Student: This site on a diguanylate cyclase from an unclassified Sulfuricurvum mixes greasy side chains with acidic and basic ones. How can a 63-residue minibinder cover the former while accommodating the latter?

The target sequence is: MRHVVVFTDITKLNQLATQDVLTQVANRFKFDQVLEHSIALSQRYGRPLSIMIIDVDHFKAVNDTYGHLIGDEVLKKLAKILSDGIRKSDVIARWGGEEFVVLLPDSELTSAVKLAETLRAKVAESDFTPAKNMTCSIGVVRWNDGDTPDQLLKRVDEKLYTAKESGRNRVIS

The starting binder is: DKEELIKKFFKILLSRGKYLIKFMKEGDASRPRRTEEEKEKEKETQLENFLAFAKEFIKFVKQ

Backbone model:
Amino acid sequence: MRHVVVFTDITKLNQLATQDVLTQVANRFKFDQVLEHSIALSQRYGRPLSIMIIDVDHFKAVNDTYGHLIGDEVLKKLAKILSDGIRKSDVIARWGGEEFVVLLPDSELTSAVKLAETLRAKVAESDFTPAKNMTCSIGVVRWNDGDTPDQLLKRVDEKLYTAKESGRNRVIS
Amino acid sequence: DKEELIKKFFKILLSRGKYLIKFMKEGDASRPRRTEEEKEKEKETQLENFLAFAKEFIKFVKQ
Repeated sequence: MRHVVVFTDITKLNQLATQDVLTQVANRFKFDQVLEHSIALSQRYGRPLSIMIIDVDHFKAVNDTYGHLIGDEVLKKLAKILSDGIRKSDVIARWGGEEFVVLLPDSELTSAVKLAETLRAKVAESDFTPAKNMTCSIGVVRWNDGDTPDQLLKRVDEKLYTAKESGRNRVIS
Repeated sequence: DKEELIKKFFKILLSRGKYLIKFMKEGDASRPRRTEEEKEKEKETQLENFLAFAKEFIKFVKQ
């Protein structure tokens, strides 16, 4: 009994340290650490690095219409679709309430955009009943030499904003 | 052993505390287009995440 309780506490501590409770993808704190490390490696070795940020279109309307429990189910299903669509070397995190970010090591912008379009299409064709069909908007950028983590994240956020302003359900790079 | 685990998780707690302080002082400069309501909700979320970890760490130490 005592050893089982200690093991459970360690597992919960590890999960709270690095994971989003709802979706079990990485939390924002963990993503920032991995991003910092990956930029250092890309700068040292001259390797490409890309990121994307993904936002659920009209998510507030889902919560307003169906309640938070259904909204939470939408986020969990989205997280699974995204997690299943990326490589093991890629890192997905929950960035905000309805936003996810993906780190793409060793990826040029064109490869990252192709993956983003694949993920967008998979989301658009998935069934989120009772919310039915959901779409997402995606910003994609490549790390440029000299970019800090904050500068890179700011650029990808600008691409996401453009995706939303230009009609949603699209990838902007 | 338990002492080594306490040291490990305490280092994580300190790192998360530094992250929280930076977030609260500087905000999220990478996301300038959010409303003030969204910014405040994000700060509250980050604080709650930190407190959840800290509470669980305290439980582990007390065992």

Tutor: We can compare each mutant with the working design, the best one so far. All structures and outcomes here are computed, and none reflects a measured affinity.

Student: Take R31Q with F53A. The binder's loop residue R31 forms salt bridges with target E99 and D157 and lies against W95, near R28. F53, on the binder's second helix, rests on target L13, L16 and A17.

Tutor: The mutant ranks far lower, with no reliable placement on the target. Losing either the charge pairing or the hydrophobic cover could be responsible.

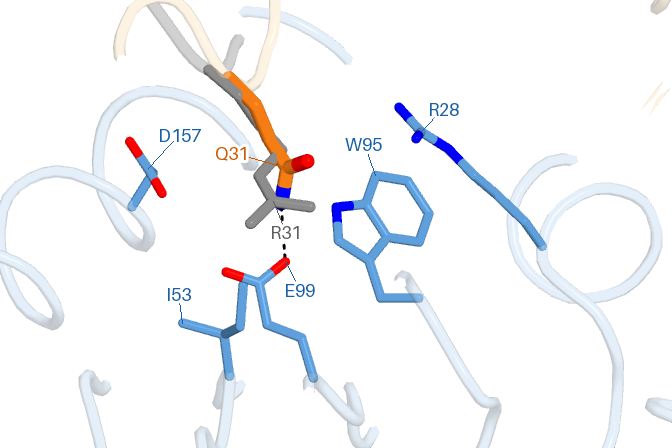
R31Q near target R28, I53, W95, E99 and D157, with the old side chain gray, the new one orange and target residues blue. These views use one predicted model apiece and draw its polar contacts as dashes; only those that persist from model to model count as bonds in the text.

Student: What about F53R alone, replacing the ring over target L13, L16 and A17?

Tutor: It underperforms badly in silico, and its binding geometry is uncertain. Arginine is large, but burying its charge against these nonpolar side chains is probably costly.

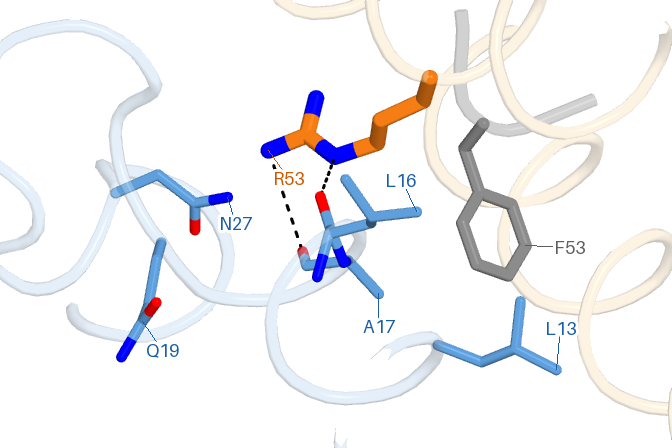
F53R with target L13, L16, A17, Q19 and N27.

Student: Now R16V with E56R. Binder R16, on the first helix, hydrogen-bonds to the backbone of target L16 and A17 and touches F29. Binder E56, on the second, lies along target K12, L13 and L16, pairing with K12 but sitting near acidic D9.

Tutor: The rank is about the same. V16 keeps the F29 contact without the hydrogen bonds, while R56 switches the salt bridge to target D9. Both edits may be tolerated, or their effects may cancel.

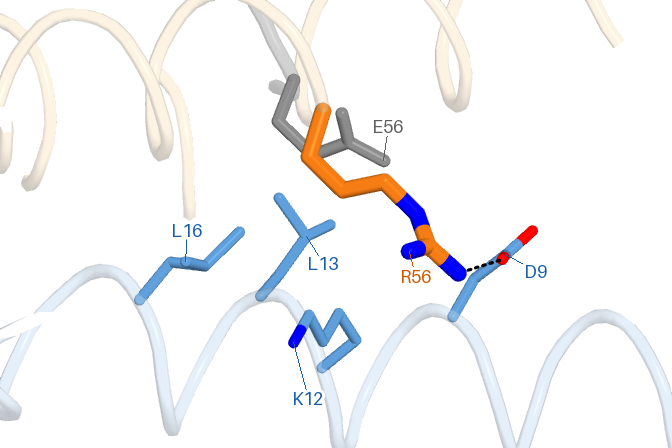
E56R with target D9, K12, L13 and L16.

Student: And K22V with F57Y? Binder K22, on the first helix, only grazes target D150, and F57, on the second, grazes target L13.

Tutor: This pair is expected to reduce affinity greatly, and no dependable complex emerges. Such faint contacts don't explain the loss. The binder's own fold might suffer, but neither edit can be singled out.

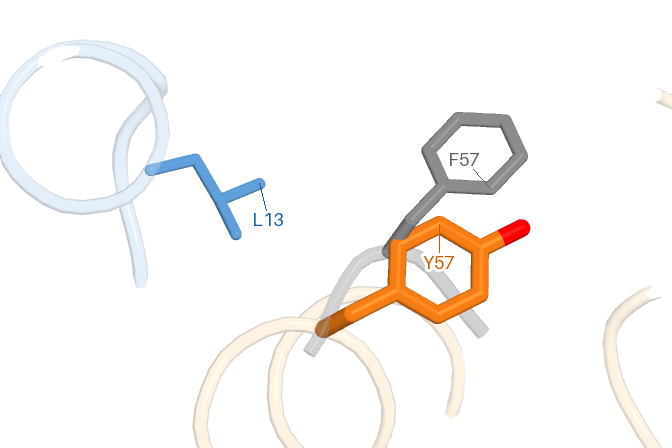
F57Y beside target L13.

Student: F9Y adds a hydroxyl to a ring on the binder's first helix that lies against target L13 and N14.

Tutor: Predicted affinity is essentially unchanged. Y9 keeps both contacts and hydrogen-bonds to N14. The new bond may only repay the cost of taking those polar groups out of water.

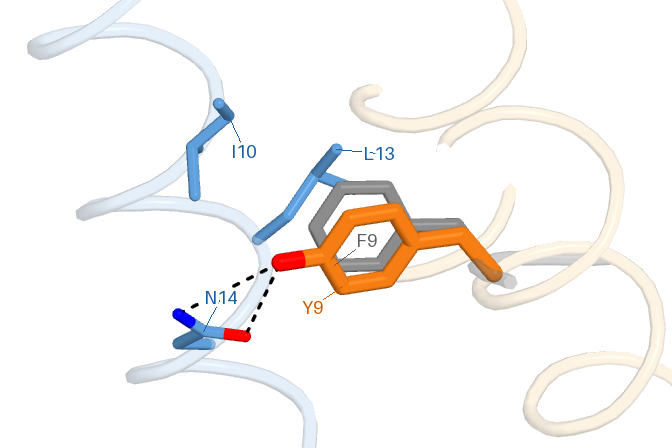
F9Y with target I10, L13 and N14.

Student: What does R16H do, given that the binder's arginine reaches target F29 and the backbone of L16 and A17?

Tutor: It ranks level with the working design. H16 touches A17 and F29 and retains the hydrogen bond to the A17 backbone, so arginine's length and firm positive charge seem dispensable.

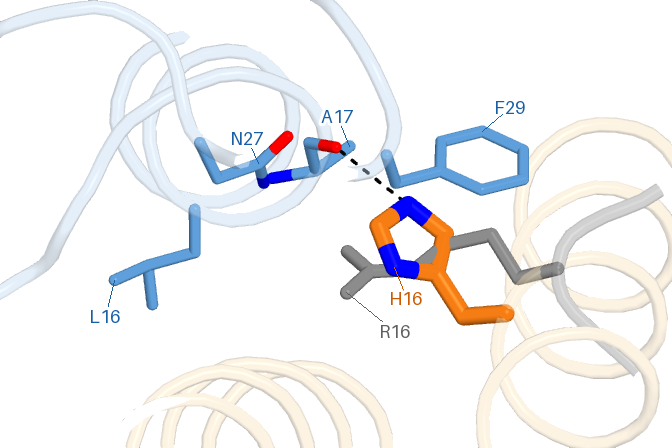
R16H with target L16, A17, N27 and F29.

Student: K8S shortens a lysine on the binder's first helix that just brushes target N14.

Tutor: There is no appreciable change in silico. S8 has no lasting contact with the target, which suggests the lysine contributes little. The starting sequence is still the working design.

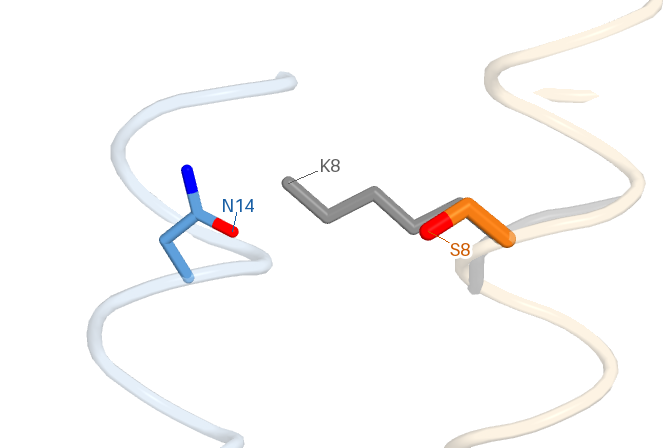
K8S near target N14.

Student: Consider R16Y, again replacing the binder arginine that touches target F29 and bonds to the L16 and A17 backbone.

Tutor: This mutant outperforms the starting design in silico and becomes the working design. Y16 gives up the backbone hydrogen bonds but stays against F29. A broad aromatic ring may cover that phenylalanine better than arginine, valine or histidine does, though the contacts alone don't establish this.

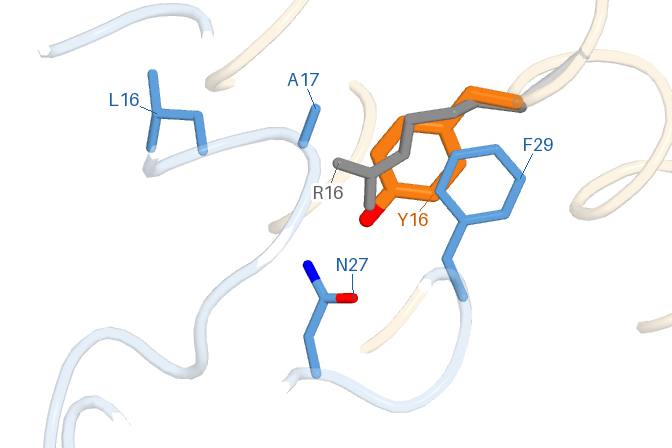
R16Y with target L16, A17, N27 and F29.

Student: From there, what about Y16Q with S30F? Binder Y16 touches target F29, and S30, in the loop, touches target L153.

Tutor: The combination ranks lower. Q16 still meets F29, and F30 spreads across target W95, L153 and K154. Losing the tyrosine ring may hurt, or the new bulk may strain the loop; the pair can't tell us which.

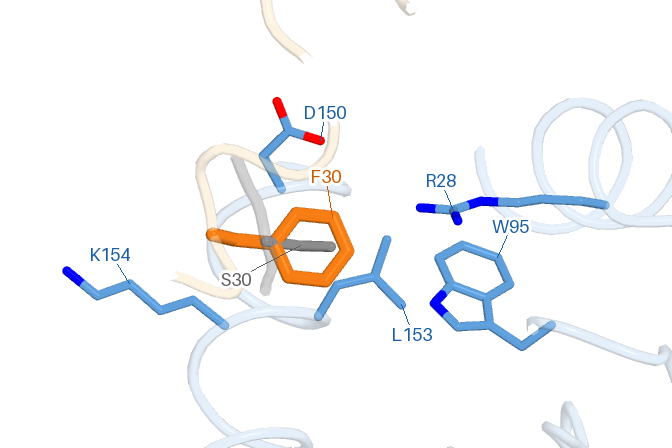
S30F with target R28, W95, D150, L153 and K154.

Student: Next is F9H. In the working design, binder F9 lies against target I10, L13 and N14.

Tutor: The ranking hardly moves. H9 stays against I10 and L13 and hydrogen-bonds to N14. As with tyrosine, a ring with a polar edge seems acceptable where the greasy surface meets an amide.

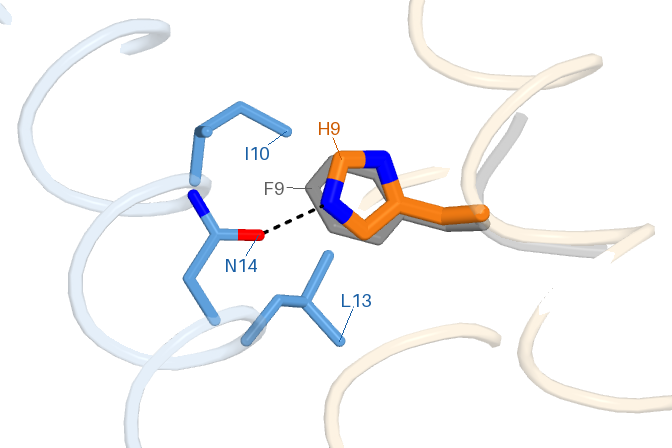
F9H with target I10, L13 and N14.

Student: I12L moves the branch point of a side chain on the binder's first helix that only skims target A17 and F29.

Tutor: The edit is expected to reduce affinity. Yet L12 sits more fully against both A17 and F29, so the contacts don't account for the drop. The working design keeps isoleucine.

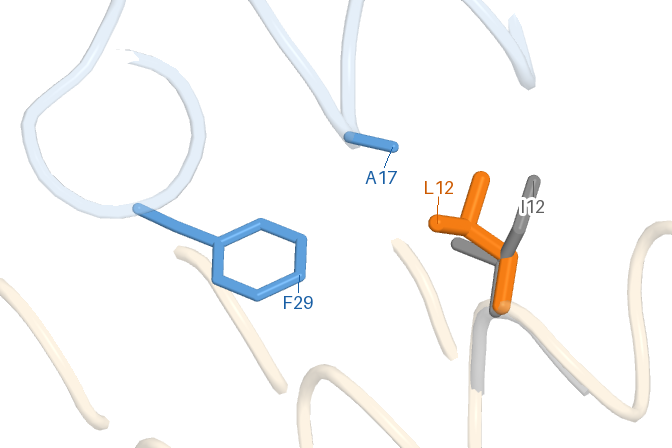
I12L with target A17 and F29.

Student: Suppose I12L comes with T45V. Binder I12 skims target A17 and F29, while T45, on the second helix, has no persistent partner.

Tutor: Together they rank about even with the working design. L12 again meets A17 and F29, V45 touches target R94, and binder Y16 gains a hydrogen bond to target N27. Since leucine alone ranks lower, valine may compensate, perhaps through the nonpolar stem of R94. The pair isn't carried forward.

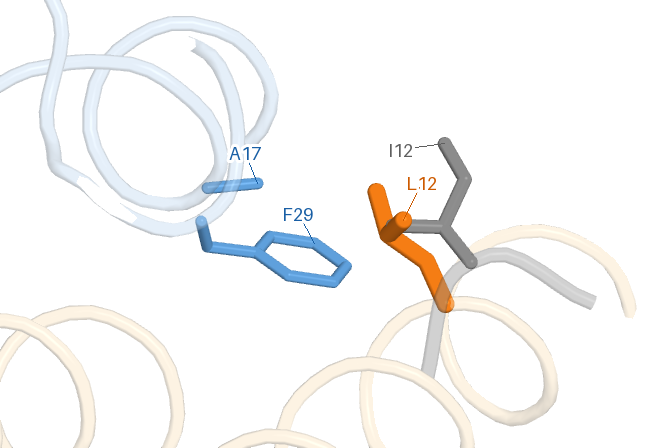
I12L, in the mutant that also carries T45V, with target A17 and F29.

Student: How about F9T, replacing the binder ring that spans target I10, L13 and N14?

Tutor: It underperforms in silico. T9 reaches only L13. Phenylalanine, tyrosine and histidine all serve comparably here, so threonine probably lacks the breadth to cover this surface.

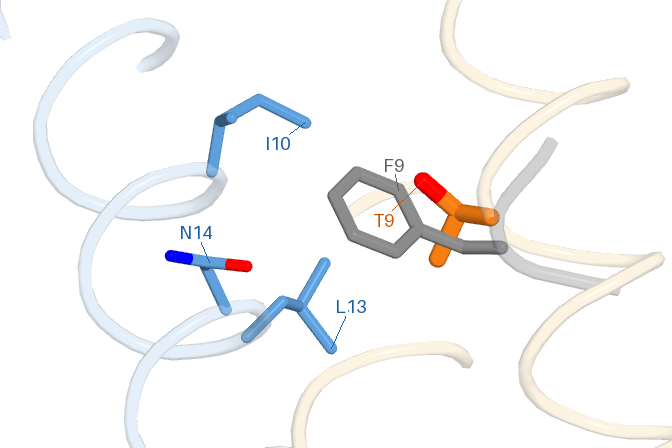
F9T with target I10, L13 and N14.

Student: Now P32Y with E56R. The binder's loop residue P32 lightly touches target D157, and E56 lies along target K12, L13 and L16, close to D9.

Tutor: The predicted effect is negligible. Y32 contacts target D157, E158 and Y161, with a backbone hydrogen bond to D157, and R56 pairs with D9. Meanwhile binder R31 loses its close packing with D157, so gains and losses may offset each other.

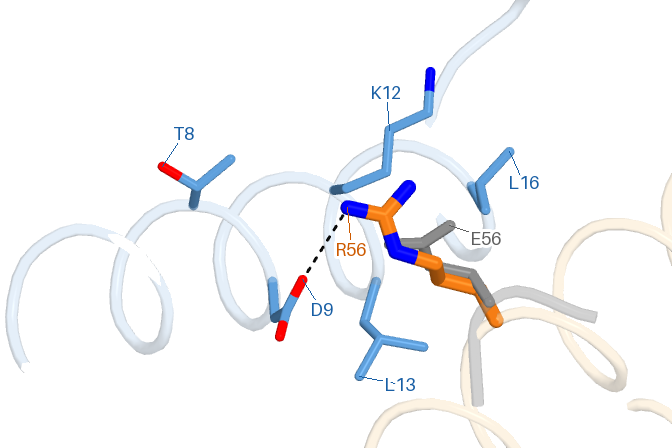
E56R with target T8, D9, K12, L13 and L16.

Student: What of L5R with D28S? Binder L5, early in the first helix, touches target I10, and D28, in the loop, forms a salt bridge with target R28.

Tutor: This mutant ranks neither higher nor lower. R5 still touches I10, plausibly through its hydrocarbon stem, while S28 has only marginal contact with R28. That salt bridge appears dispensable, at least in this pairing.

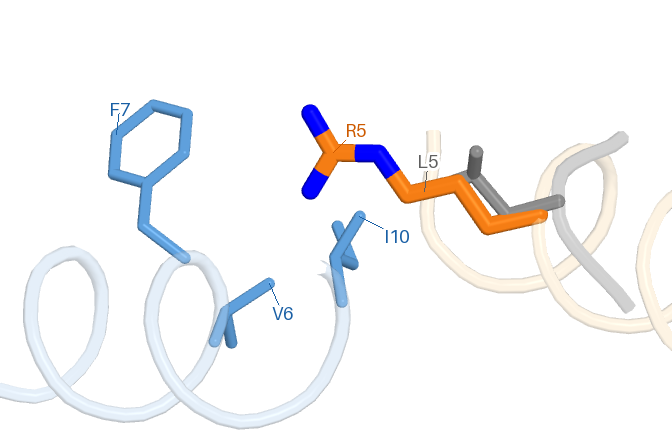
L5R with target V6, F7 and I10.

Student: Take E42D with F53I, both on the binder's second helix. E42 brushes target R28, W95, G96 and G97, and F53 covers target L13, L16 and A17.

Tutor: A large reduction in affinity is predicted. D42 makes no stable contact, and I53 keeps L16 and A17 but loses L13. Incomplete hydrophobic cover would fit the other replacements of F53, though E42D may share the responsibility.

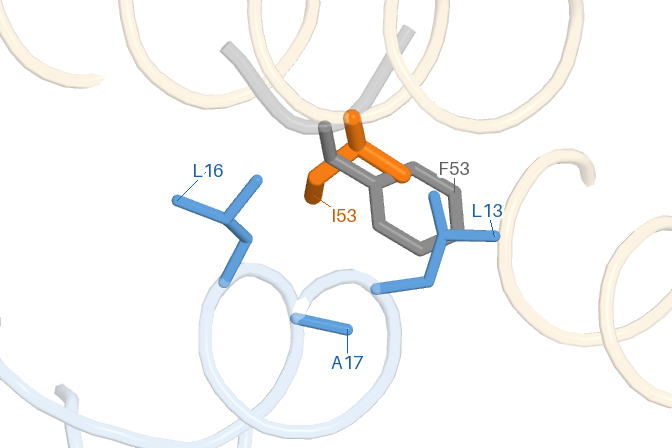
F53I with target L13, L16 and A17.

Student: And I12L with E42S? Binder I12 skims target A17 and F29, and E42 makes those light contacts with target R28, W95, G96 and G97.

Tutor: The pair is expected to enhance affinity, and it becomes the working design. L12 settles against A17 and F29, S42 hydrogen-bonds to the backbone of target W95, and binder Y16 gains contact with A17 and a hydrogen bond to N27. A small neutral hydroxyl may suit that backbone better than a carboxylate, especially with acidic target E99 nearby. But E42S never appears alone, and I12L alone ranks lower, so the gain belongs to the combination.

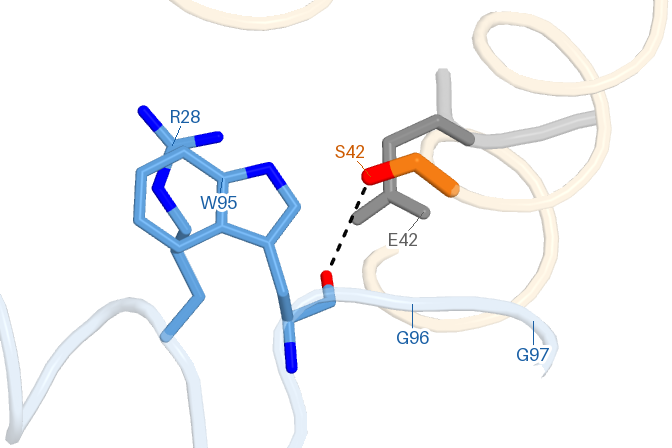
E42S with target R28, W95, G96 and G97.

Student: Which design is best overall?

Tutor: That last one, carrying I12L, R16Y and E42S. It ranks far higher than the start, and its interface is predicted with confidence.

Its sequence is: DKEELIKKFFKLLLSYGKYLIKFMKEGDASRPRRTEEEKEKSKETQLENFLAFAKEFIKFVKQ

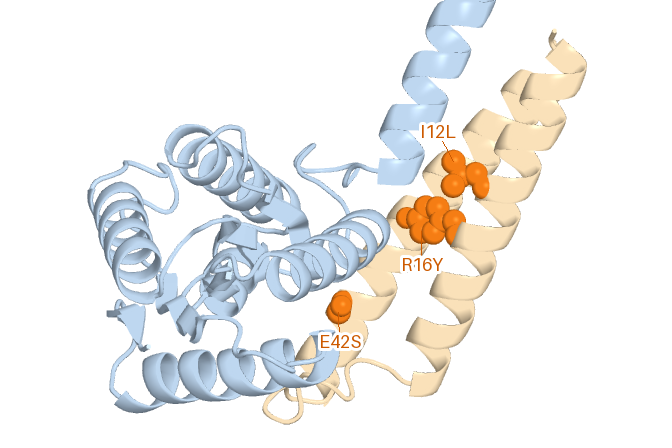
The whole final complex, with the target pale blue, the binder pale orange and side chains that differ from the start as orange spheres.

Student: So what does this target want from a binder?

Tutor: The predictions favor broad rings over its nonpolar surfaces: binder F53 across target L13, L16 and A17, a ring at binder position 9 along target I10, L13 and N14, and binder Y16 against target F29. They also favor binder L12 together with S42, whose hydroxyl can reach the target's W95 backbone. Binder R31 pairs with target E99 and D157 and is prudent to keep, although its contribution is never isolated. Binder positions 5, 8, 28, 32 and 56 look more permissive, mostly on the evidence of paired edits.

The predictions argue against arginine at binder position 53, and probably smaller side chains there too. They also disfavor threonine at 9, leucine at 12 on its own, and the pairs K22V with F57Y and Y16Q with S30F. Extra contacts alone don't reliably raise predicted affinity here, so the priority is to keep the nonpolar surfaces covered and give polar groups suitable partners.